Scientist: The target is a bacterial NADPH-dependent 7-cyano-7-deazaguanine reductase, with this sequence: MQTSDLTLLGHSENRLPKSPDEAKLETFPNCRPGRKFWITLDCPEFSSLCPVTGQPDTAHIVIRYVPGERCVETKSLKFYMASYRNLPAFNEEIVNRVLDDLVAAMDPVEITVSGKFGARGGIQLTCEASHPEA

The starting nanobody, numbered sequentially along its chain, is: QVQLVESGGGVVQPGRSLRLSCAASGFDFSKYIMGWYRQAPGKQRELVARISRSGRGTNYADSVKGRFTISRDNSKNTMYLQMNSLKPEDTAVYYCAASEYVRGRDEMDYWGQGTQVTVSS

Computed backbone of the complex, before any changes:
């Protein structure tokens, strides 16, 4: 892998994407494709907008996967996750979109995306989506 | 020179099936994420289905889930869309698209010219 293929890392003055439609998920080769191992990417500062109220929704997103031939590049993932900050979307849609985009980007053997969203009225929503589907 | 050529479109009655094919050339097909998009008259182009490089990961628009199946054969450089239980709202021009990276849903690197699917009684 050449570092020139990782465009987000080379530009300190780049602005964060305004939405996931502007973000780019980059990947790099897995150095141990014959070994089964789990990677956990913990995203404790995730935020988006409630599509009904327009108010911020916060969440703790956890991505856990067994890589195939490629791993997601974490700086691009950071920018991708931050791109949701002004997106009005239901929490369940966010978890599924993140799963779908990561499956498309890196073809993992197994992946789970879970989100724990801030409590409202004493109820806390947890969503989880997996590929392959359970 | 990159080419994406769709085929298999036509006029069918509601409830029937069609199978679209996209023949790709001019790039290493196995290194690209592929997708089917559609555009009805007067509407924005929308993602119908997307498939990972290996073919193992698939995404579908809610409106087609359970009815359409995307697949690919990397040995033949061809992507397919099996379209079952067709409805009049599926009427659109269907486009094959390819991208090396996951981008915004409508920001693919290469596009075909499209094939018309018309579902009418």
């Amino acid at each position: 892998m050449q570092t020139s293929d990782l465009t987000l890392l080379g530009h300190s003055e780049n602005r964060l994407p305004k939405s996931p439609d502007e973000a780019k998920l980059e990947t790099f080769p897995n150095c141990r494709p014959g070994r089964k191992f789990w990677i956990t990417l913990d995203c404790p500062e995730f935020s988006s907008l409630c599509p009904v109220t327009g108010q911020p929704d916060t969440a703790h997103i956890v991505i856990r996967y067994v890589p195939g031939e490629r791993c997601v590049e974490t700086k691009s993932l950071k920018f991708y996750m931050a791109s949701y900050r002004n997106l009005p979307a239901f929490n369940e849609e966010i978890v599924n979109r993140v799963l779908d985009d990561l499956v498309a980007a890196m073809d993992p053997v197994e992946i789970t995306v879970s989100g724990k969203f801030g409590a409202r009225g004493g109820i806390q929503l947890t969503c989880e989506a997996s590929h392959p589907e359970a | 020179q990159v080419q994406l050529v769709e085929s298999g479109g036509g006029v069918v009655q509601p409830g029937r099936s069609l199978r679209l094919s996209c023949a790709a050339s001019g790039f290493d097909f196995s290194k690209y994420i592929m997708g089917w998009y559609r555009q009805a008259p007067g509407k924005q182009r929308e993602l119908v289905a997307r498939i990972s490089r290996s073919g193992r990961g698939t995404n579908y628009a809610d409106s087609v889930k359970g009815r359409f199946t995307i697949s690919r054969d990397n040995s033949k450089n061809t992507m397919y869309l099996q379209m079952n239980s067709l409805k009049p709202e599926d009427t659109a021009v269907y486009y094959c698209a390819a991208s090396e990276y996951v981008r915004g849903r409508d920001e693919m690197d290469y596009w075909g010219q499209g094939t018309q699917v018309t579902v009418s009684s």

Colleague: All the structures and binding outcomes here are computer predictions, not measurements.

Scientist: What does Arg53→Pro, in the binder's CDR2 loop, do?

Colleague: It is predicted to destabilize the complex severely. Arg53 hydrogen-bonds to the backbone of target Ala105, while its own backbone bonds to target Asp107. With proline, the binder has no reliable placement. Proline lacks both the long side chain and the backbone NH, so it plausibly undermines both bonds. The starting design remains the template, the one we build on.

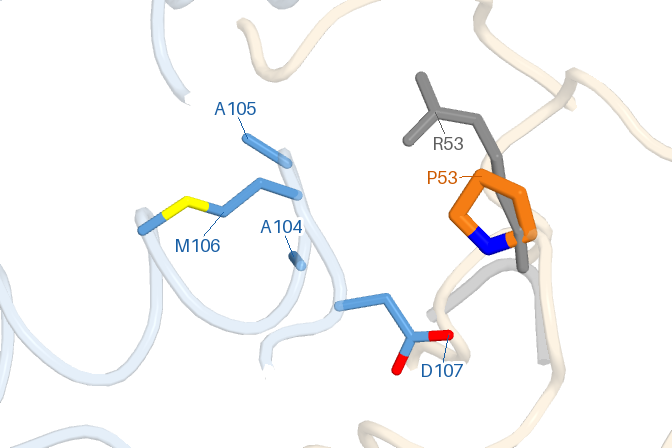
Arg53→Pro, with the old side chain in gray, the new one in orange, and target Ala104, Ala105, Met106 and Asp107 in blue. Only one of the repeated predictions is pictured each time, with dashes for its possible hydrogen bonds; the description keeps to bonds found in a majority of the models.

Scientist: How about Tyr101→Leu, in CDR3?

Colleague: Predicted binding is about the same. Tyr101 rests against target Lys24, whereas leucine lies against target Glu26, and the backbone bond from binder Arg53 to target Asp107 drops out. The aromatic ring seems dispensable, but leucine offers no net gain and isn't kept.

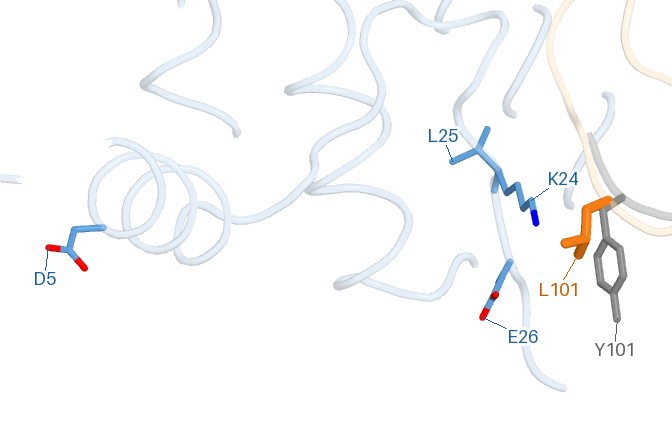
Tyr101→Leu beside target Lys24, Leu25 and Glu26.

Scientist: And Arg50→Gln, in CDR2?

Colleague: That edit is predicted to be harmful. Arg50 forms a salt bridge with target Asp101 and leans on Ala104 in the same helix. How the glutamine candidate docks is uncertain, but a shorter, neutral side chain cannot make that charge pair, which probably explains the loss. Arg50 stays.

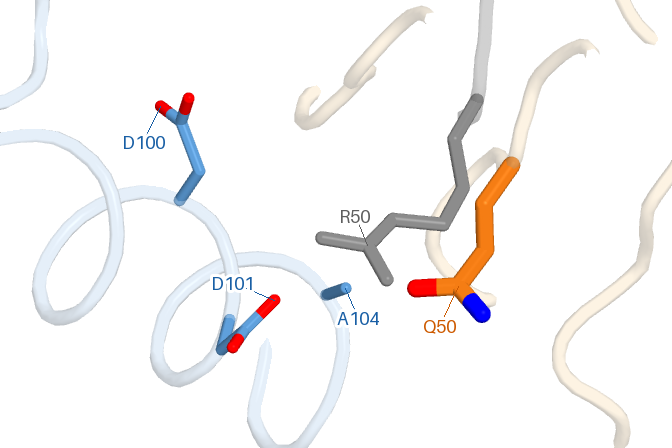
Arg50→Gln with target Asp100, Asp101 and Ala104.

Scientist: What happens with Tyr101→Ser?

Colleague: Predicted binding is stronger, and this candidate becomes the template. Serine touches target Lys24, as tyrosine does, and binder Arg103 now settles against that lysine too. Since leucine brings no gain here, a small polar residue may be what lets the loop fit more comfortably.

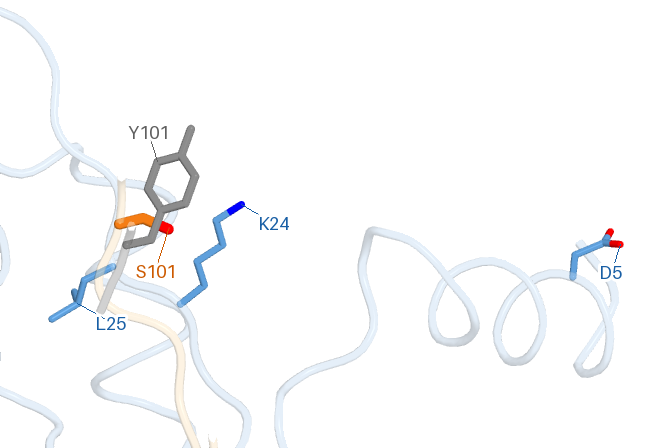
Tyr101→Ser near target Asp5, Lys24 and Leu25.

Scientist: With Ser101 in place, what does Arg53→Lys do?

Colleague: It is predicted to diminish binding sharply. In this template, Arg53 bonds to target Ala105 and Asp107 and also lies against target Arg70, despite their like charges. The lysine candidate finds no convincing binding position. Positive charge alone is apparently insufficient; arginine's flat guanidinium group may be needed to donate hydrogen bonds and fit alongside the other arginine. The edit is dropped.

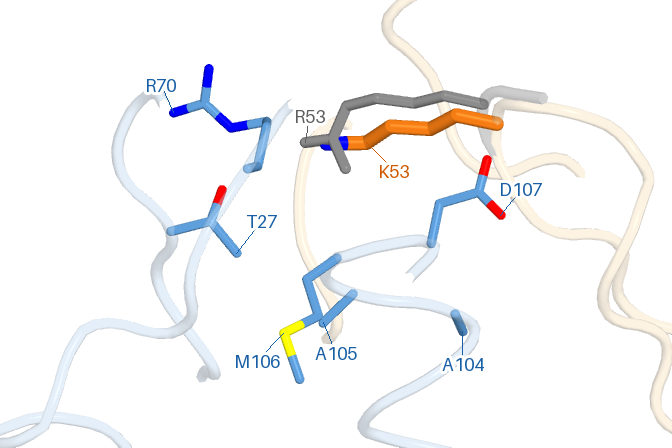
Arg53→Lys with target Arg70, Ala105 and Asp107.

Scientist: What about Asp106→Asn, in CDR3?

Colleague: It is predicted to be harmless, though no help either. Neither side chain keeps a lasting contact with the target, which fits that result. Binder Arg105 comes near the similarly charged target Arg97, with no evident net cost. The template keeps Asp106.

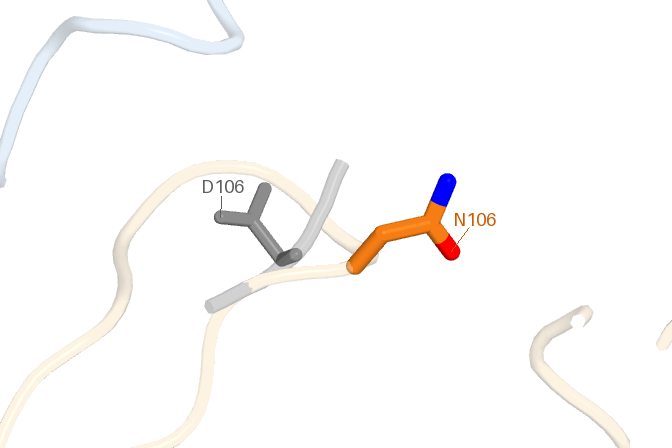
Asp106→Asn, with the old binder laid onto the new pose and no target residue close enough to draw.

Scientist: How does Arg53→Met fare?

Colleague: Predicted binding is far weaker, so the template is unchanged. Methionine is long and flexible, but its side chain cannot replace arginine's hydrogen bond to the backbone of target Ala105. That suggests hydrophobic bulk is not enough here, although the candidate's placement is too uncertain to describe new contacts.

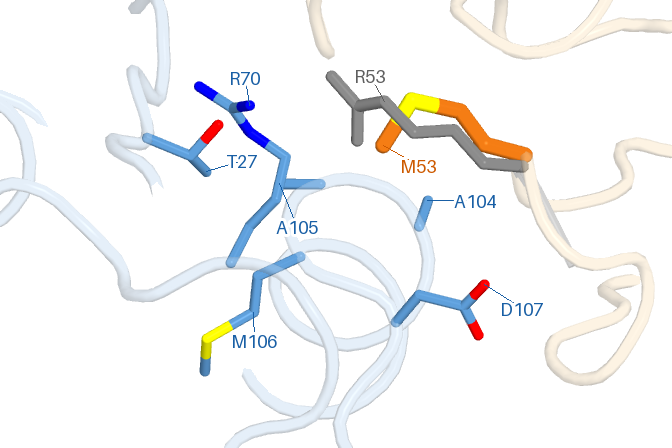
Arg53→Met among target Thr27, Arg70, Ala105 and Asp107.

Scientist: And the neighboring CDR2 edit, Ser54→Lys?

Colleague: This one is predicted to destabilize the complex. Ser54 holds target Asp107 through both its backbone and its hydroxyl. Lysine retains the backbone bond and touches the aspartate, but forms no salt bridge despite the opposite charge. Binder Arg56 gains contact with target Asp107 and a backbone bond to target His131, apparently too little to compensate. Ser54 stays.

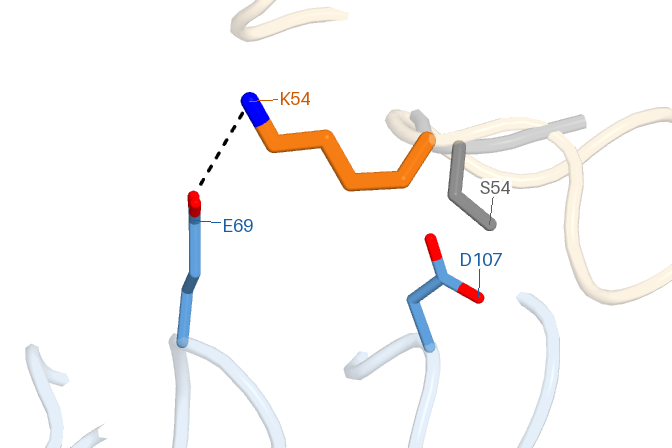
Ser54→Lys beside target Glu69 and Asp107.

Scientist: What comes of pairing Arg50→His/Ser52→Tyr in CDR2?

Colleague: The pair is predicted to be very harmful and is set aside. In the template, Arg50 pairs with target Asp101, while Ser52 sits against target Ala104 and hydrogen-bonds to target Asp107. No dependable arrangement emerges for the candidate. Histidine is short and mostly neutral, and tyrosine may crowd the site, but their effects can't be separated.

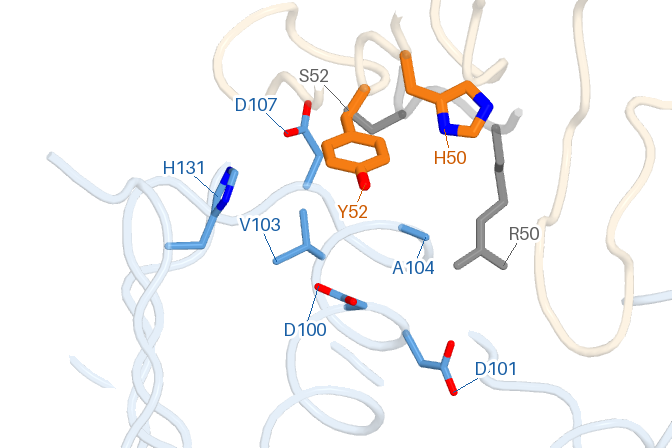
Arg50→His/Ser52→Tyr with target Asp101, Ala104, Asp107 and His131.

Scientist: What does Ser52→Lys do by itself?

Colleague: It is predicted to diminish binding greatly. Lysine might seem a natural partner for target Asp107, yet the binder no longer docks in a well-defined way. Serine reaches that aspartate while tucked against target Ala104, so there is probably little room for a long chain. The template stands.

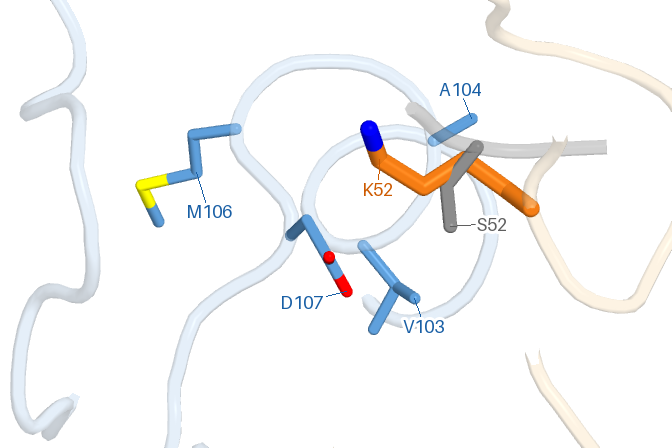
Ser52→Lys near target Val103, Ala104 and Asp107.

Scientist: And Ser52→Arg?

Colleague: Predicted binding is again much weaker, and Ser52 is retained. There is no trustworthy geometry to show what replaces serine's contacts with target Ala104 and Asp107. Taken with lysine, the result suggests that fit matters more here than complementary charge.

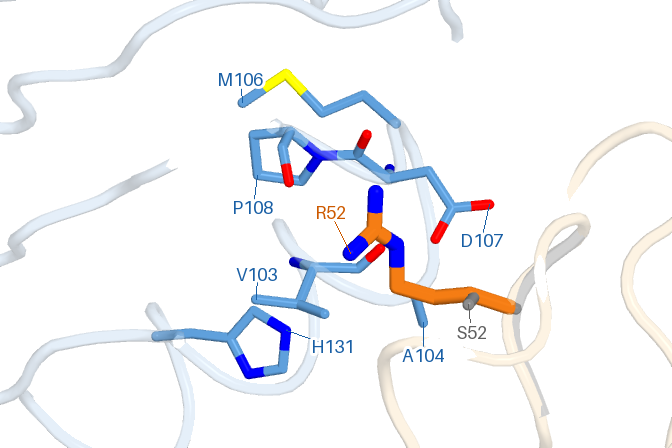
Ser52→Arg laid onto the earlier design's pose, with target Ala104, Asp107, Pro108 and His131.

Scientist: How about Arg50→Ser/Ser52→Asn?

Colleague: Together they are predicted to destabilize the complex badly, so neither is kept. The binding mode becomes unclear. Serine at binder position 50 cannot form the salt bridge to target Asp101, and asparagine may not reproduce Ser52's fit against target Ala104 and Asp107. Either edit, or both, could be responsible.

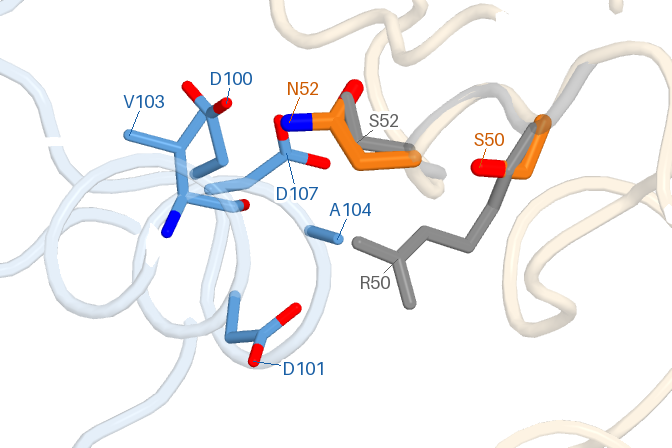
Arg50→Ser/Ser52→Asn laid onto the earlier design's pose, with target Asp101, Ala104 and Asp107.

Scientist: What is the effect of Ser54→Gly?

Colleague: Predicted binding is weaker. Glycine preserves the backbone bond to target Asp107 but has no side chain to bond with it. As in the Lys54 candidate, binder Arg56 picks up contacts with target Asp107 and His131. A long replacement and a tiny one both fall short, which points to serine's hydroxyl as the useful feature. The template keeps it.

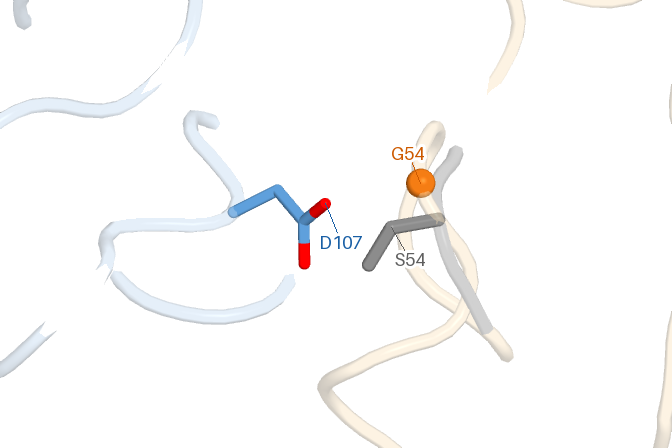
Ser54→Gly next to target Asp107.

Scientist: Over in CDR3, what about Arg103→Lys?

Colleague: It is predicted to boost binding, and it joins Ser101 in the template. Arg103 touches target Lys24 but brings its positive charge close to that residue's own. Lys103 keeps the contact without the close approach of charges. It is still positive, so the benefit probably comes from where the charge sits.

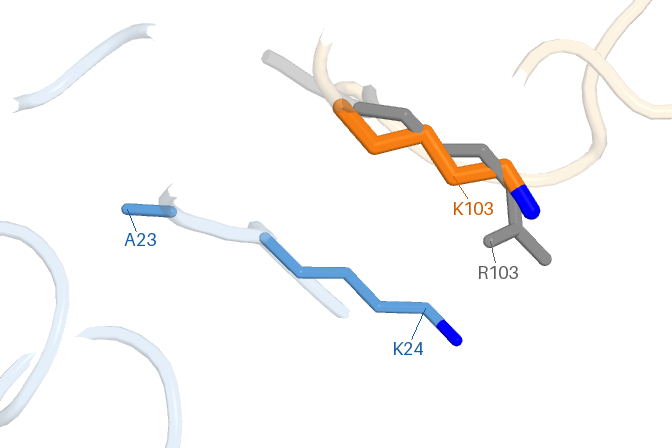
Arg103→Lys beside target Ala23 and Lys24.

Scientist: How does Arg53→Lys/Ser101→Met compare with that template?

Colleague: The combination is predicted to be highly harmful and isn't carried forward. Arg53's contact with target Arg70 and its bond to target Ala105 disappear, leaving lysine just grazing target Ala105 and Asp107. Ser101 only brushes target Leu25 in this template, and methionine does little more against target Lys24 and Leu25. Arg53→Lys is the likelier cause, given its effect alone on the earlier template, but methionine's share is unknown.

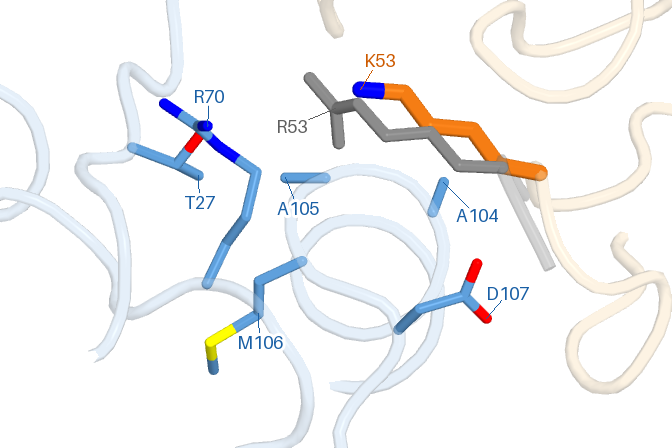
Arg53→Lys with target Thr27, Arg70, Ala105 and Asp107.

Scientist: And Arg56→Gln/Lys103→Ser, spanning CDR2 and CDR3?

Colleague: This pair is predicted to stabilize the complex, and both edits enter the template. Arg56 makes a salt bridge with target Asp107 and bonds to the backbone of target Asp107 and Pro108. Glutamine instead rests on that aspartate and hydrogen-bonds to target His131. Ser103 keeps the contact with target Lys24 while shedding the positive charge, which may ease repulsion.

Elsewhere, binder Ser52 regains contact with target Ala104, while Ile33 in CDR1 loses it. Binder Val102 also stops packing against target Leu25, though their backbone bond persists. Neither edit is tested alone, so the credit belongs to the pair.

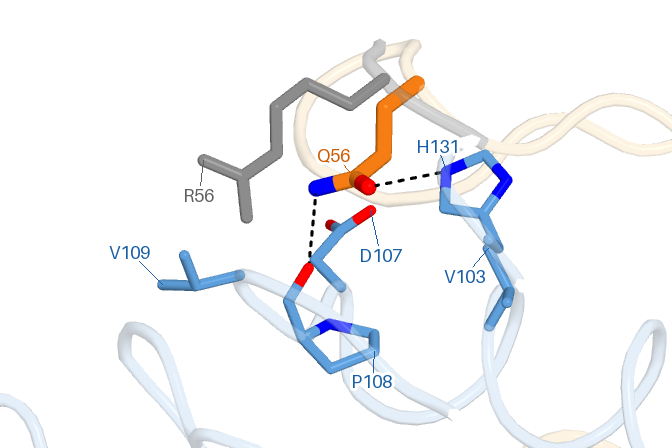
Arg56→Gln with target Asp107, Pro108 and His131.

Scientist: Which design comes out best overall?

Colleague: That last candidate, whose predicted binding is far stronger than the starting design's, with a confidently modelled interface. Relative to the start it carries Arg56→Gln/Tyr101→Ser/Arg103→Ser, and its sequence is: QVQLVESGGGVVQPGRSLRLSCAASGFDFSKYIMGWYRQAPGKQRELVARISRSGQGTNYADSVKGRFTISRDNSKNTMYLQMNSLKPEDTAVYYCAASESVSGRDEMDYWGQGTQVTVSS

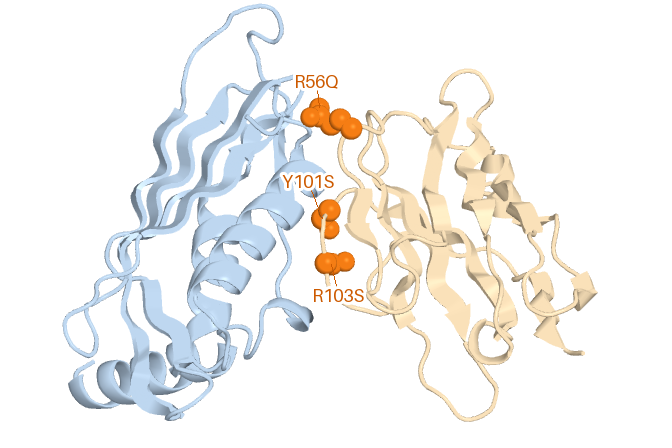
The whole final complex, with the target in pale blue, the binder in pale orange and the side chains that differ from the start as orange spheres.

Scientist: So what does this target want from a binder?

Colleague: The predictions favor a CDR2 closely matched to the target helix bearing Asp101, Ala104 and Ala105, and to Asp107 in the loop just beyond. On the binder, that means arginine at 50 for the salt bridge, arginine at 53 to reach the target backbone, and small serines at 52 and 54 to hydrogen-bond with target Asp107. They disfavor proline, lysine or methionine at 53, long basic residues at 52, and losing either the charge at 50 or the hydroxyl at 54.

In CDR3, binder Val102 and Gly104 make backbone bonds to target Leu25 and Asp21 respectively, and the valine also nestles against that same helix, though no edit tests either position. Around them, the predictions favor serine over tyrosine or leucine at 101. At 103, beside target Lys24, they prefer lysine to arginine, and do better still with a neutral serine there combined with a glutamine at 56 that reaches target His131.